# Reading the interface of a minibinder and a Cys-tRNA deacylase

The starting design is a 67-residue minibinder of three helices, modelled against the Cys-tRNA(Pro)/Cys-tRNA(Cys) deacylase from Mycobacteriales.

Target sequence, possibly one domain of the protein: MSARTRAIAAAKSVEHAVLEYTASQDHFGEHSVAELGADPRGTLKTLVVSNTAQPREMALCCVPVAGHLSLKAAAKTLGWKKAQLAEPKKAEHATGYIVGGISPLGTLQKLPVLIDASVTPFPTIIVSAGQRGLSLELSPKDLAALAGAKFAEISTD

Starting design: MLSPRERLQRFIRYMEKYKEENDGKLTPEMEKVYKEAKQLLKSDEEAIEEFLKENPDLYFQLYYYFN

Here is the predicted structure of the unmutated complex.
Amino acid sequence: MSARTRAIAAAKSVEHAVLEYTASQDHFGEHSVAELGADPRGTLKTLVVSNTAQPREMALCCVPVAGHLSLKAAAKTLGWKKAQLAEPKKAEHATGYIVGGISPLGTLQKLPVLIDASVTPFPTIIVSAGQRGLSLELSPKDLAALAGAKFAEISTD
Amino acid sequence: MLSPRERLQRFIRYMEKYKEENDGKLTPEMEKVYKEAKQLLKSDEEAIEEFLKENPDLYFQLYYYFN
Repeated sequence: MSARTRAIAAAKSVEHAVLEYTASQDHFGEHSVAELGADPRGTLKTLVVSNTAQPREMALCCVPVAGHLSLKAAAKTLGWKKAQLAEPKKAEHATGYIVGGISPLGTLQKLPVLIDASVTPFPTIIVSAGQRGLSLELSPKDLAALAGAKFAEISTD
Repeated sequence: MLSPRERLQRFIRYMEKYKEENDGKLTPEMEKVYKEAKQLLKSDEEAIEEFLKENPDLYFQLYYYFN
């Protein structure tokens, strides 16, 4: 039986759980991740950023849903002068996912991945599994290893 | 449930907030979408709804970024 998503397939080598929740059809209900009973400080949103000077250069930034991505901090960590949100169509093409379901795992193109350092004390964290309504729970160490990610201080309150 | 006009206003507000945080600049895609969104504020709700259907990913990206 094949995995439901490339992200789930990537997680098969480590201890993980696949979590399902009801996704809103109108794009306004994404905050319902708390309905999983999860700590919003340990539940990550994945945003795609691009280098403003070269917008084809992109990276994935995973930050707690309780927080806010600092584009300035992400740019500094990546060695870019300035970062912006990546154009949704380009982000979807590079990752092979749709906005609202982008996972740092199993992307079509290999992109740099940053994970906010605040999550490192959690025994497990939650990320998108590549579809709205589908998440993966795994250790932050395992997520970083699988994604080739770097931990950095990229979130603000 | 927000009406199409209220969703359009929220979409515009997100782009304005992004601009405020980013040295007065929107991304090139946001610039195009913002201009069109502002022109549609006084349009009938069917036109607004068609516009929103064409731009769901940018709206969600901004929602996700701010929330």

All structures and outcomes here come from computation, not measurement.

Helix 3 supplies much of the interface. Its Tyr65 lies against target Leu47, His68, Leu71 and Leu85, while its Gln61 hydrogen-bonds to the backbone of target Ala86. Binder Tyr18 on helix 1 and Met30 on helix 2 also meet target Leu85, and Asp23, in the loop between them, pairs with target Lys82.

Each design below makes substitutions in the template, meaning the best binder sequence so far.

## Design 1: glutamate 29 to aspartate, leucine 58 to lysine, phenylalanine 60 to isoleucine

Following these substitutions, the complex shows greatly impaired predicted binding. In the template, Glu29 sits near the like-charged target Glu87, Leu58 grazes target Pro88, and Phe60 grazes target Val99 and Arg132. The variant cannot be placed reliably, so no single substitution can be blamed. The template stands.

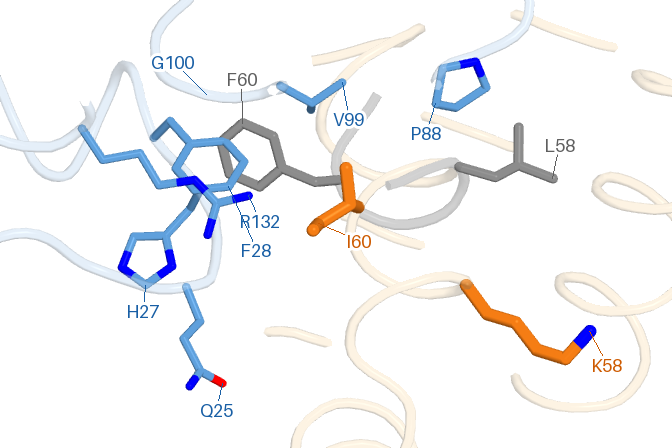
Phenylalanine 60 to isoleucine and leucine 58 to lysine, with old side chains gray, new ones orange, and target residues including Phe28, Pro88 and Val99 blue. Throughout, dashed lines are the polar contacts of just the one model drawn; the description keeps to bonds found in a majority of the models.

## Design 2: glutamine 61 to tryptophan

The predicted outcome is a loss of affinity. On helix 3, tryptophan keeps glutamine's hydrogen bond to target Ala86 and its packing on Leu85 and Pro88, adding target Leu47, Val48, Val99 and Ile102. These contacts do not explain the loss, though the bulky ring may fit awkwardly. Glutamine stays.

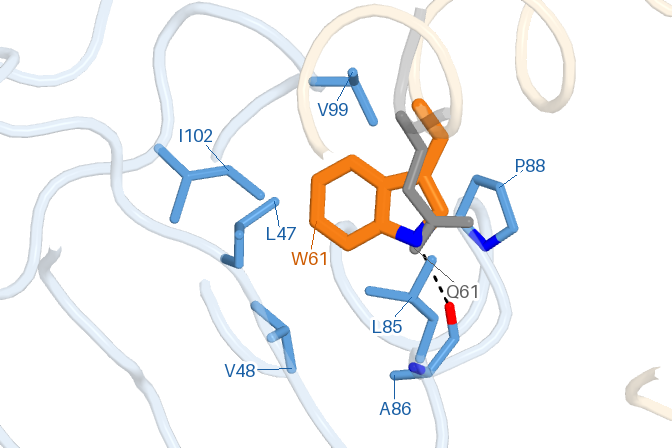
Glutamine 61 to tryptophan, among target Leu47, Leu85, Ala86, Pro88 and Val99.

## Design 3: lysine 25 to glutamate

This variant's predicted affinity for the target increases. The binder's loop lysine only brushes target Lys82, whereas glutamate forms a salt bridge with it. Replacing a like charge with an opposite one probably accounts for the gain. This becomes the template.

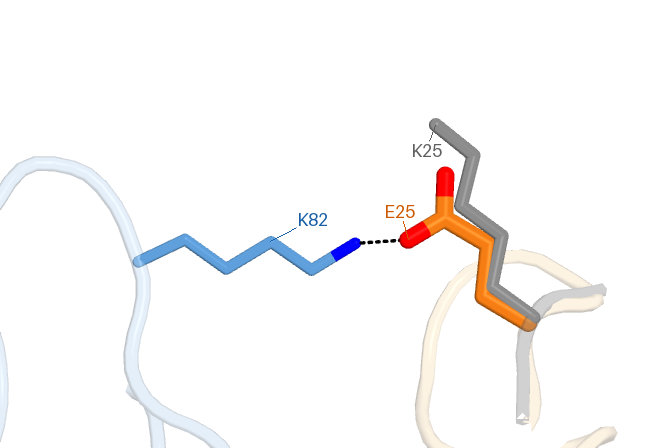
Lysine 25 to glutamate, beside target Lys82.

## Design 4: glutamate 50 to lysine

A charge is reversed on helix 3, and the computed outcome for binding is essentially no change. Neither side chain makes lasting contact with the target, which likely explains the indifference. The template keeps glutamate.

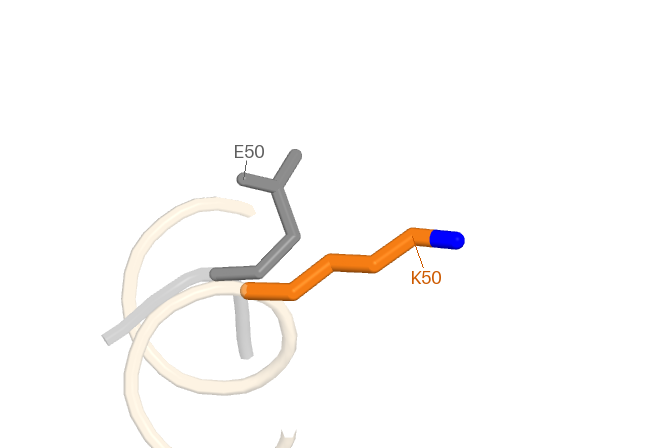
Glutamate 50 to lysine, with no target residue near enough to draw.

## Design 5: lysine 53 to arginine, leucine 62 to methionine

For this variant, predicted affinity relative to the template falls. Before and after, binder position 53 has no consistent partner and position 62 only skims target Leu85. Elsewhere on helix 3, Phe60 gains packing on target Phe28 and Tyr64 a hydrogen bond to target Thr46, so the contacts leave the decline unexplained. Neither substitution is kept.

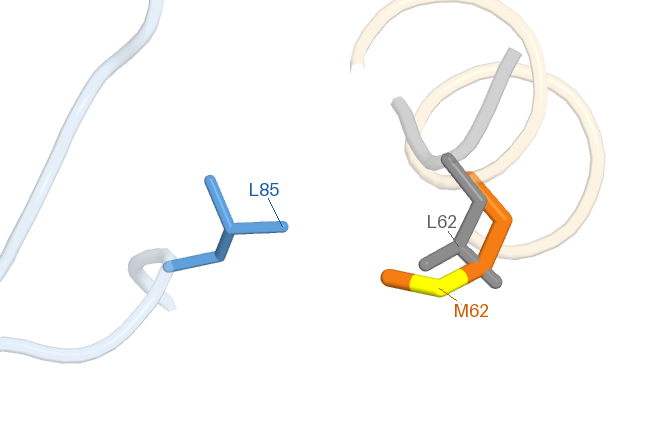
Leucine 62 to methionine, near target Leu85.

## Design 6: tyrosine 65 to asparagine

Following this substitution, the modelled complex shows severely impaired binding. Tyrosine covers target Leu47, His68, Leu71 and Leu85; with asparagine, no dependable arrangement emerges. A small polar amide is presumably a poor replacement for an aromatic ring on this largely hydrophobic patch. Tyrosine stays.

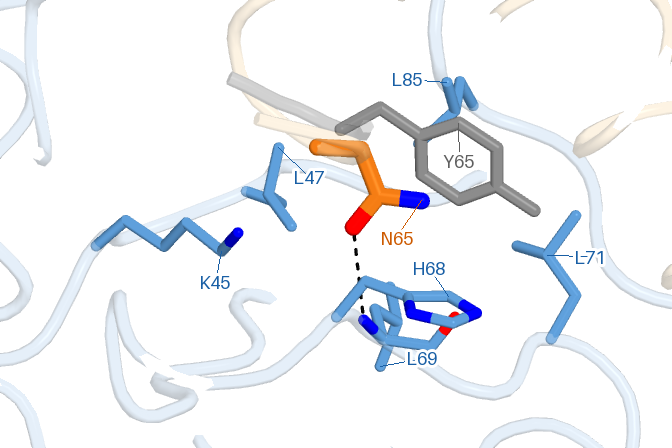
Tyrosine 65 to asparagine, with target Leu47, His68, Leu71 and Leu85.

## Design 7: phenylalanine 60 to valine

The prediction is a gain of affinity. In the template, this helix 3 phenylalanine rests on target Val99 and Gly100. Valine meets target Phe28 and Val99, and binder Leu58 now packs against target Pro88. The smaller side chain may let the helix settle more snugly. Valine is carried forward.

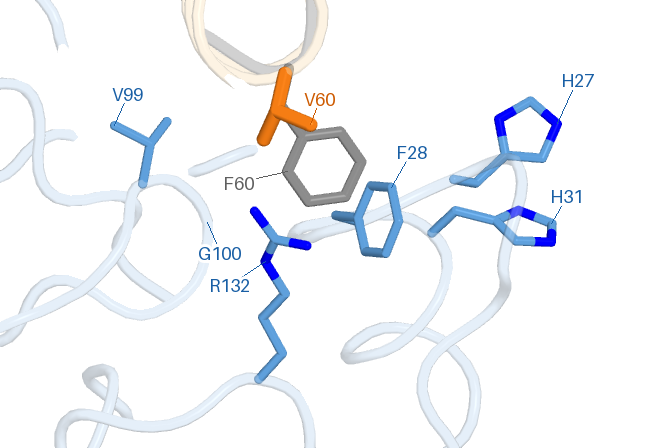
Phenylalanine 60 to valine, near target Phe28, Val99 and Gly100.

## Design 8: aspartate 57 to serine, tyrosine 64 to glutamine

The variant's computed affinity increases. Binder Ser57 keeps aspartate's packing on target Pro88 and Val99, but trades a likely repulsion from target Glu92 for a hydrogen bond. Binder Gln64 retains the backbone hydrogen bond to target Lys45 while losing tyrosine's contacts with target Gly29 and Gly100. Charge relief is a plausible cause, although neither substitution is tested alone. Both enter the template.

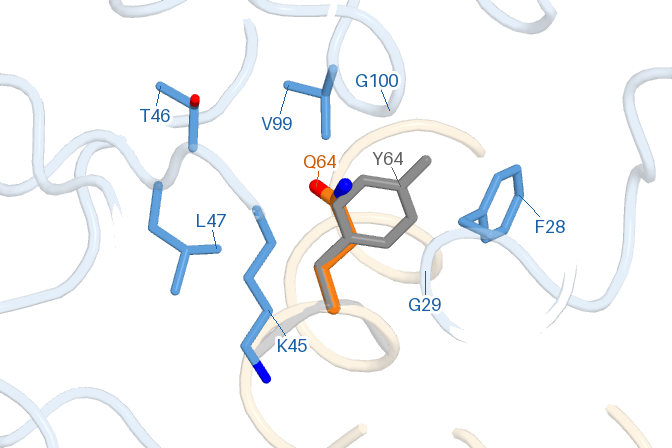
Tyrosine 64 to glutamine, with target Gly29, Lys45 and Gly100.

## Design 9: methionine 1 to asparagine, methionine 30 to glutamine, leucine 58 to lysine

With these changes to the binder, the expected outcome for binding is a steep decline. Position 1 still just grazes target Asp26, but Gln30 loses methionine's packing on target Leu85. Binder Lys58 remains against target Pro88 and adds a salt bridge to Glu87.

Binder Tyr18, Thr27 and Glu29 also lose packing, while Leu2 and Arg7 gain contacts around target Asp26. The gains apparently cannot offset looser packing around target Leu85. The template stands.

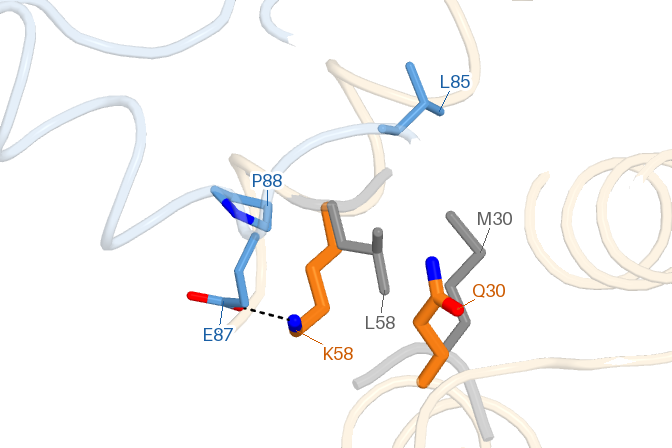
Leucine 58 to lysine and methionine 30 to glutamine, with target Leu85, Glu87 and Pro88.

## Design 10: serine 57 to phenylalanine, glutamine 64 to serine, tyrosine 65 to alanine

Relative to the template, predicted affinity falls sharply. The variant has no trustworthy placement, whereas the template's Ser57 bonds to target Glu92, its Gln64 backbone to target Lys45, and its Tyr65 covers target His68, Leu71 and Leu85. Design 6 suggests that losing the ring could suffice, though the other substitutions may contribute. None is kept.

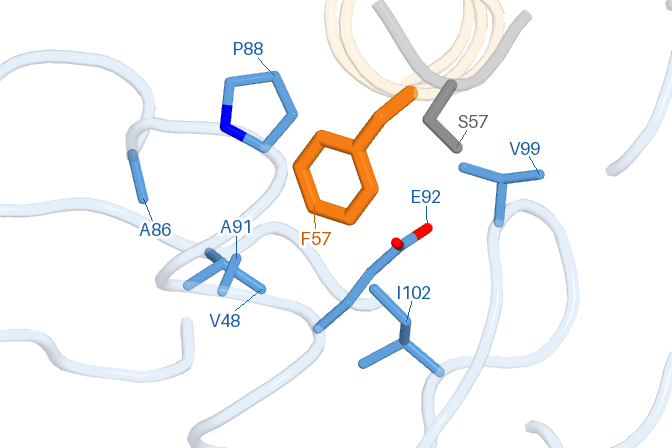
Serine 57 to phenylalanine, near target Pro88, Glu92 and Val99.

## Design 11: arginine 10 to histidine, leucine 58 to lysine

Following this pair, the complex shows much weaker predicted binding. On helix 1, His10 loses arginine's faint contact with target Asp26. Binder Lys58 still meets target Pro88, but binder Thr27, Glu29 and Met30 lose their packing on target Gln84, Pro88 and Leu85, respectively. Lysine 58 is shared with designs 1 and 9, making it the likely, though unisolated, cause. The template is unchanged.

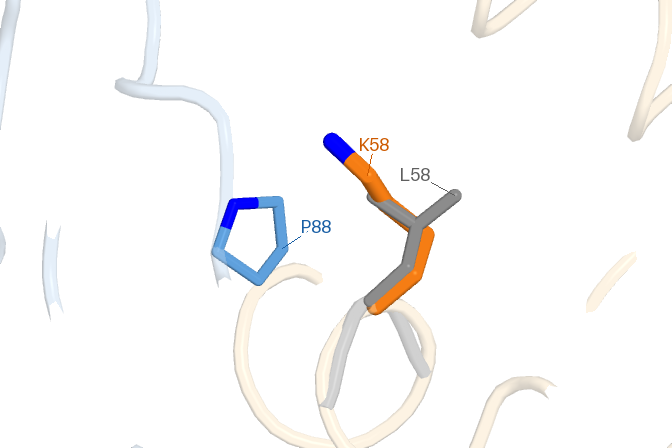
Leucine 58 to lysine, beside target Pro88.

## Design 12: glutamate 29 to tyrosine, proline 56 to aspartate, phenylalanine 66 to valine

The predicted result is a gain of affinity. On helix 2, Tyr29 removes a negative charge near target Glu87 and packs against both Glu87 and Pro88. On helix 3, Asp56 forms a salt bridge with target Arg132, where proline has no steady partner.

Binder Val66 exchanges phenylalanine's packing on target His68 for a backbone hydrogen bond, and binder Asn67 adds another, while binder Gln61 loses its packing on target Pro88. Better charge matching may help, but the credit belongs to the group. All three enter the template.

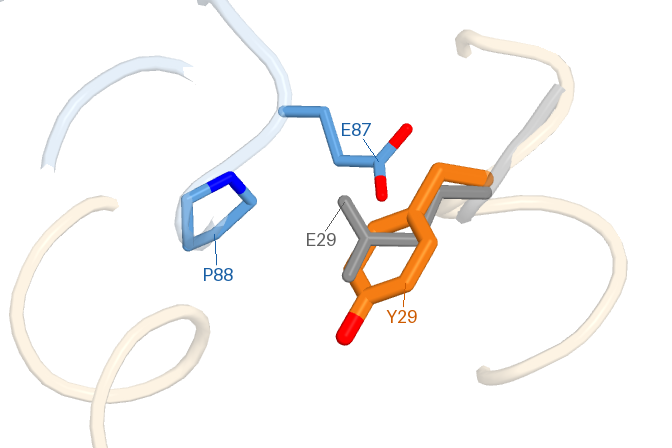
Glutamate 29 to tyrosine, with target Glu87 and Pro88.

## Design 13: tyrosine 18 to lysine, aspartate 23 to glutamine, serine 57 to methionine

This variant's modelled affinity decreases greatly. Binder Lys18 still touches target Leu85, but loses tyrosine's hydrogen bond there and its packing on target Leu71. Binder Gln23 gives up the salt bridge to target Lys82, and Met57 packs more widely but no longer hydrogen-bonds to target Glu92. Each substitution removes a polar interaction, so any could matter. None is kept.

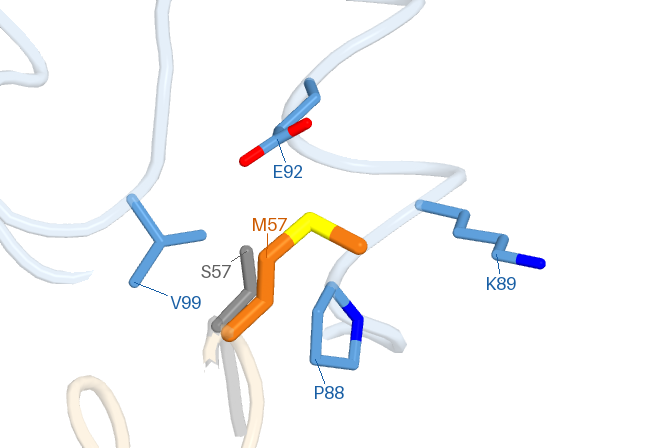
Serine 57 to methionine, among target Pro88, Lys89, Glu92 and Val99.

## Design 14: asparagine 22 to histidine

One change is made to the binder's loop, and predicted binding is about the same. Asparagine lightly touches target Leu71 and Lys82; histidine packs against Leu71 and bonds to the backbone of target Ala83. Binder Tyr63 gains contact with target His31, but binder Asn67 loses its bond to target His68, perhaps cancelling the gains. Asparagine stays.

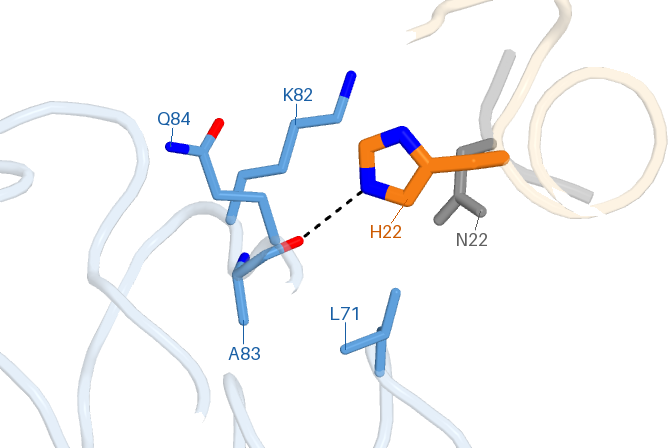
Asparagine 22 to histidine, near target Leu71, Lys82 and Ala83.

## Design 15: glutamate 25 to aspartate, tyrosine 29 to phenylalanine

For this variant, predicted affinity stays level with the template. The shorter acid still pairs with target Lys82, and the ring still lies against target Glu87 and Pro88. Charge and ring appear to matter more than the acid's length or the hydroxyl. The template stands.

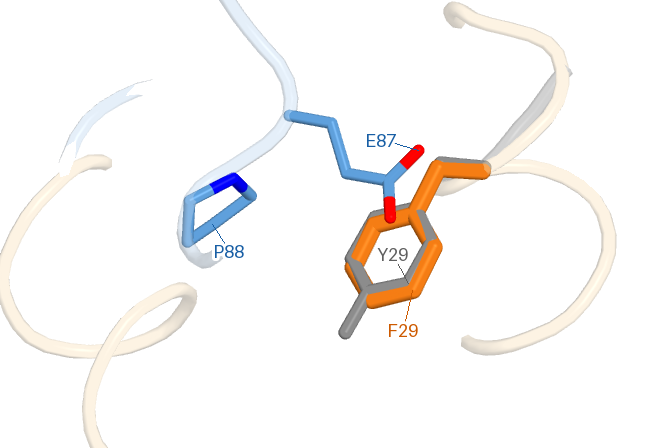
Tyrosine 29 to phenylalanine, with target Glu87 and Pro88.

## Design 16: tyrosine 18 to tryptophan, leucine 62 to isoleucine

Following these substitutions, computed binding is impaired. Binder Trp18 keeps contact with target Leu71 and Leu85 and adds Gln84, but lacks tyrosine's hydrogen bond to the Leu85 backbone. Binder position 62 remains marginal. Binder Glu25 also loses its salt bridge, while Leu2 gains contacts with target Asp26. The lost polar bonds may be responsible, though isoleucine cannot be excluded. Neither substitution is kept.

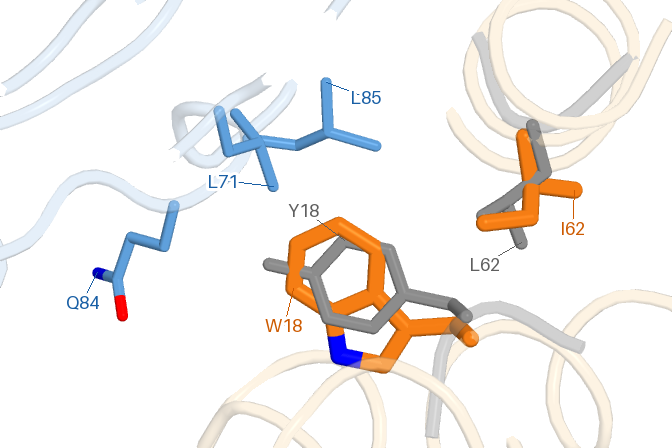
Tyrosine 18 to tryptophan and leucine 62 to isoleucine, with target Leu71, Gln84 and Leu85.

## Design 17: glutamine 64 to lysine

The prediction is no appreciable change in affinity. Lysine adds packing against target Lys45 and preserves the hydrogen bond to it. That bond uses the binder's backbone, which may explain the tolerance. The template keeps glutamine.

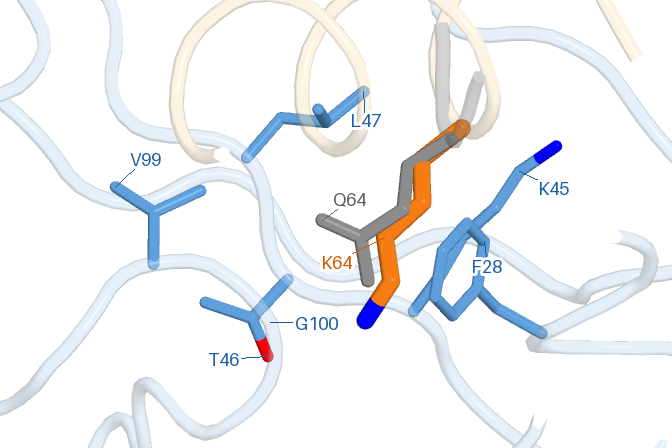
Glutamine 64 to lysine, near target Lys45, Thr46 and Leu47.

## Design 18: arginine 7 to tyrosine, leucine 62 to methionine, tyrosine 65 to asparagine

The variant's expected affinity decreases. On helix 1, Tyr7 replaces a salt bridge to target Asp26 with a hydrogen bond and packs against target Asp26 and Phe28. Binder Met62, like leucine, only skims target Leu85. Binder Asn65 keeps target Leu85 but loses Leu47 and Leu71.

Binder Tyr63 and Asn67 also lose contacts, while Arg10 gains a salt bridge to target Glu30. Uncovering the leucine patch is again a likely cost, although the decline is smaller than in design 6. The template stands.

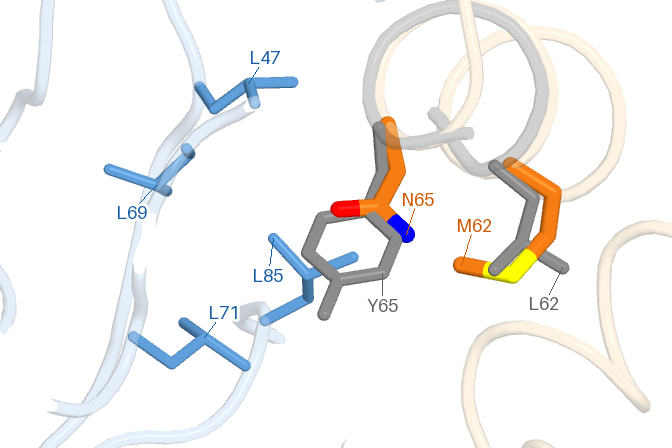
Tyrosine 65 to asparagine and leucine 62 to methionine, with target Leu47, Leu71 and Leu85.

## What this target wants from a binder

The best overall is design 12, which also carries the substitutions of designs 3, 7 and 8. Its interface is modelled with confidence, and its predicted binding is far better than the starting design's.

Final design: MLSPRERLQRFIRYMEKYKEENDGELTPYMEKVYKEAKQLLKSDEEAIEEFLKENDSLYVQLYQYVN

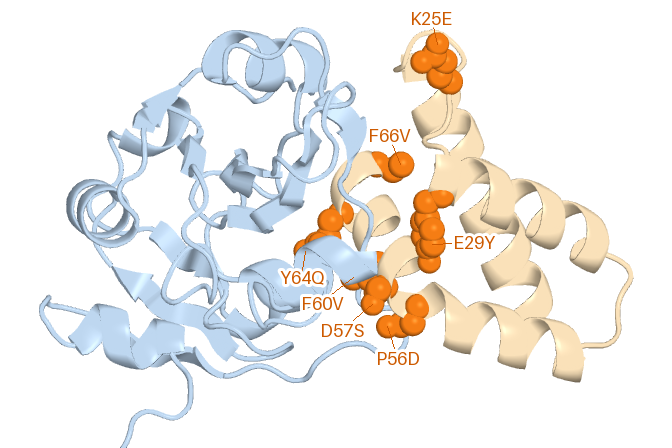
The final complex, with the target pale blue, the binder pale orange, and side chains that differ from the start as orange spheres.

The predictions favor covering the target's Leu47, Leu71 and Leu85 patch with binder Tyr65 and Tyr18, supported by Met30. Binder Tyr18 and Gln61 also hydrogen-bond to the target backbone at Leu85 and Ala86. Around target Pro88 and Val99, the favored binder has an aromatic ring at 29, leucine at 58 and a compact valine at 60.

Around this packing, the favored designs match the target's charges: acids at binder 23 and 25 for target Lys82, aspartate at 56 for target Arg132, and a small neutral serine at 57 beside target Glu92. Binder positions 64, 66 and 67 bond through their backbones. Of the retained substitutions, only Glu25 and Val60 show a predicted benefit on their own.

The predictions argue against small residues at binder position 65 and tryptophan at 61. On the evidence of combined substitutions, they also discourage lysine at 58 and replacing Tyr18 or Leu62. Extra contacts alone do not ensure a predicted gain; preserving the hydrophobic cover while pairing nearby charges is the better guide.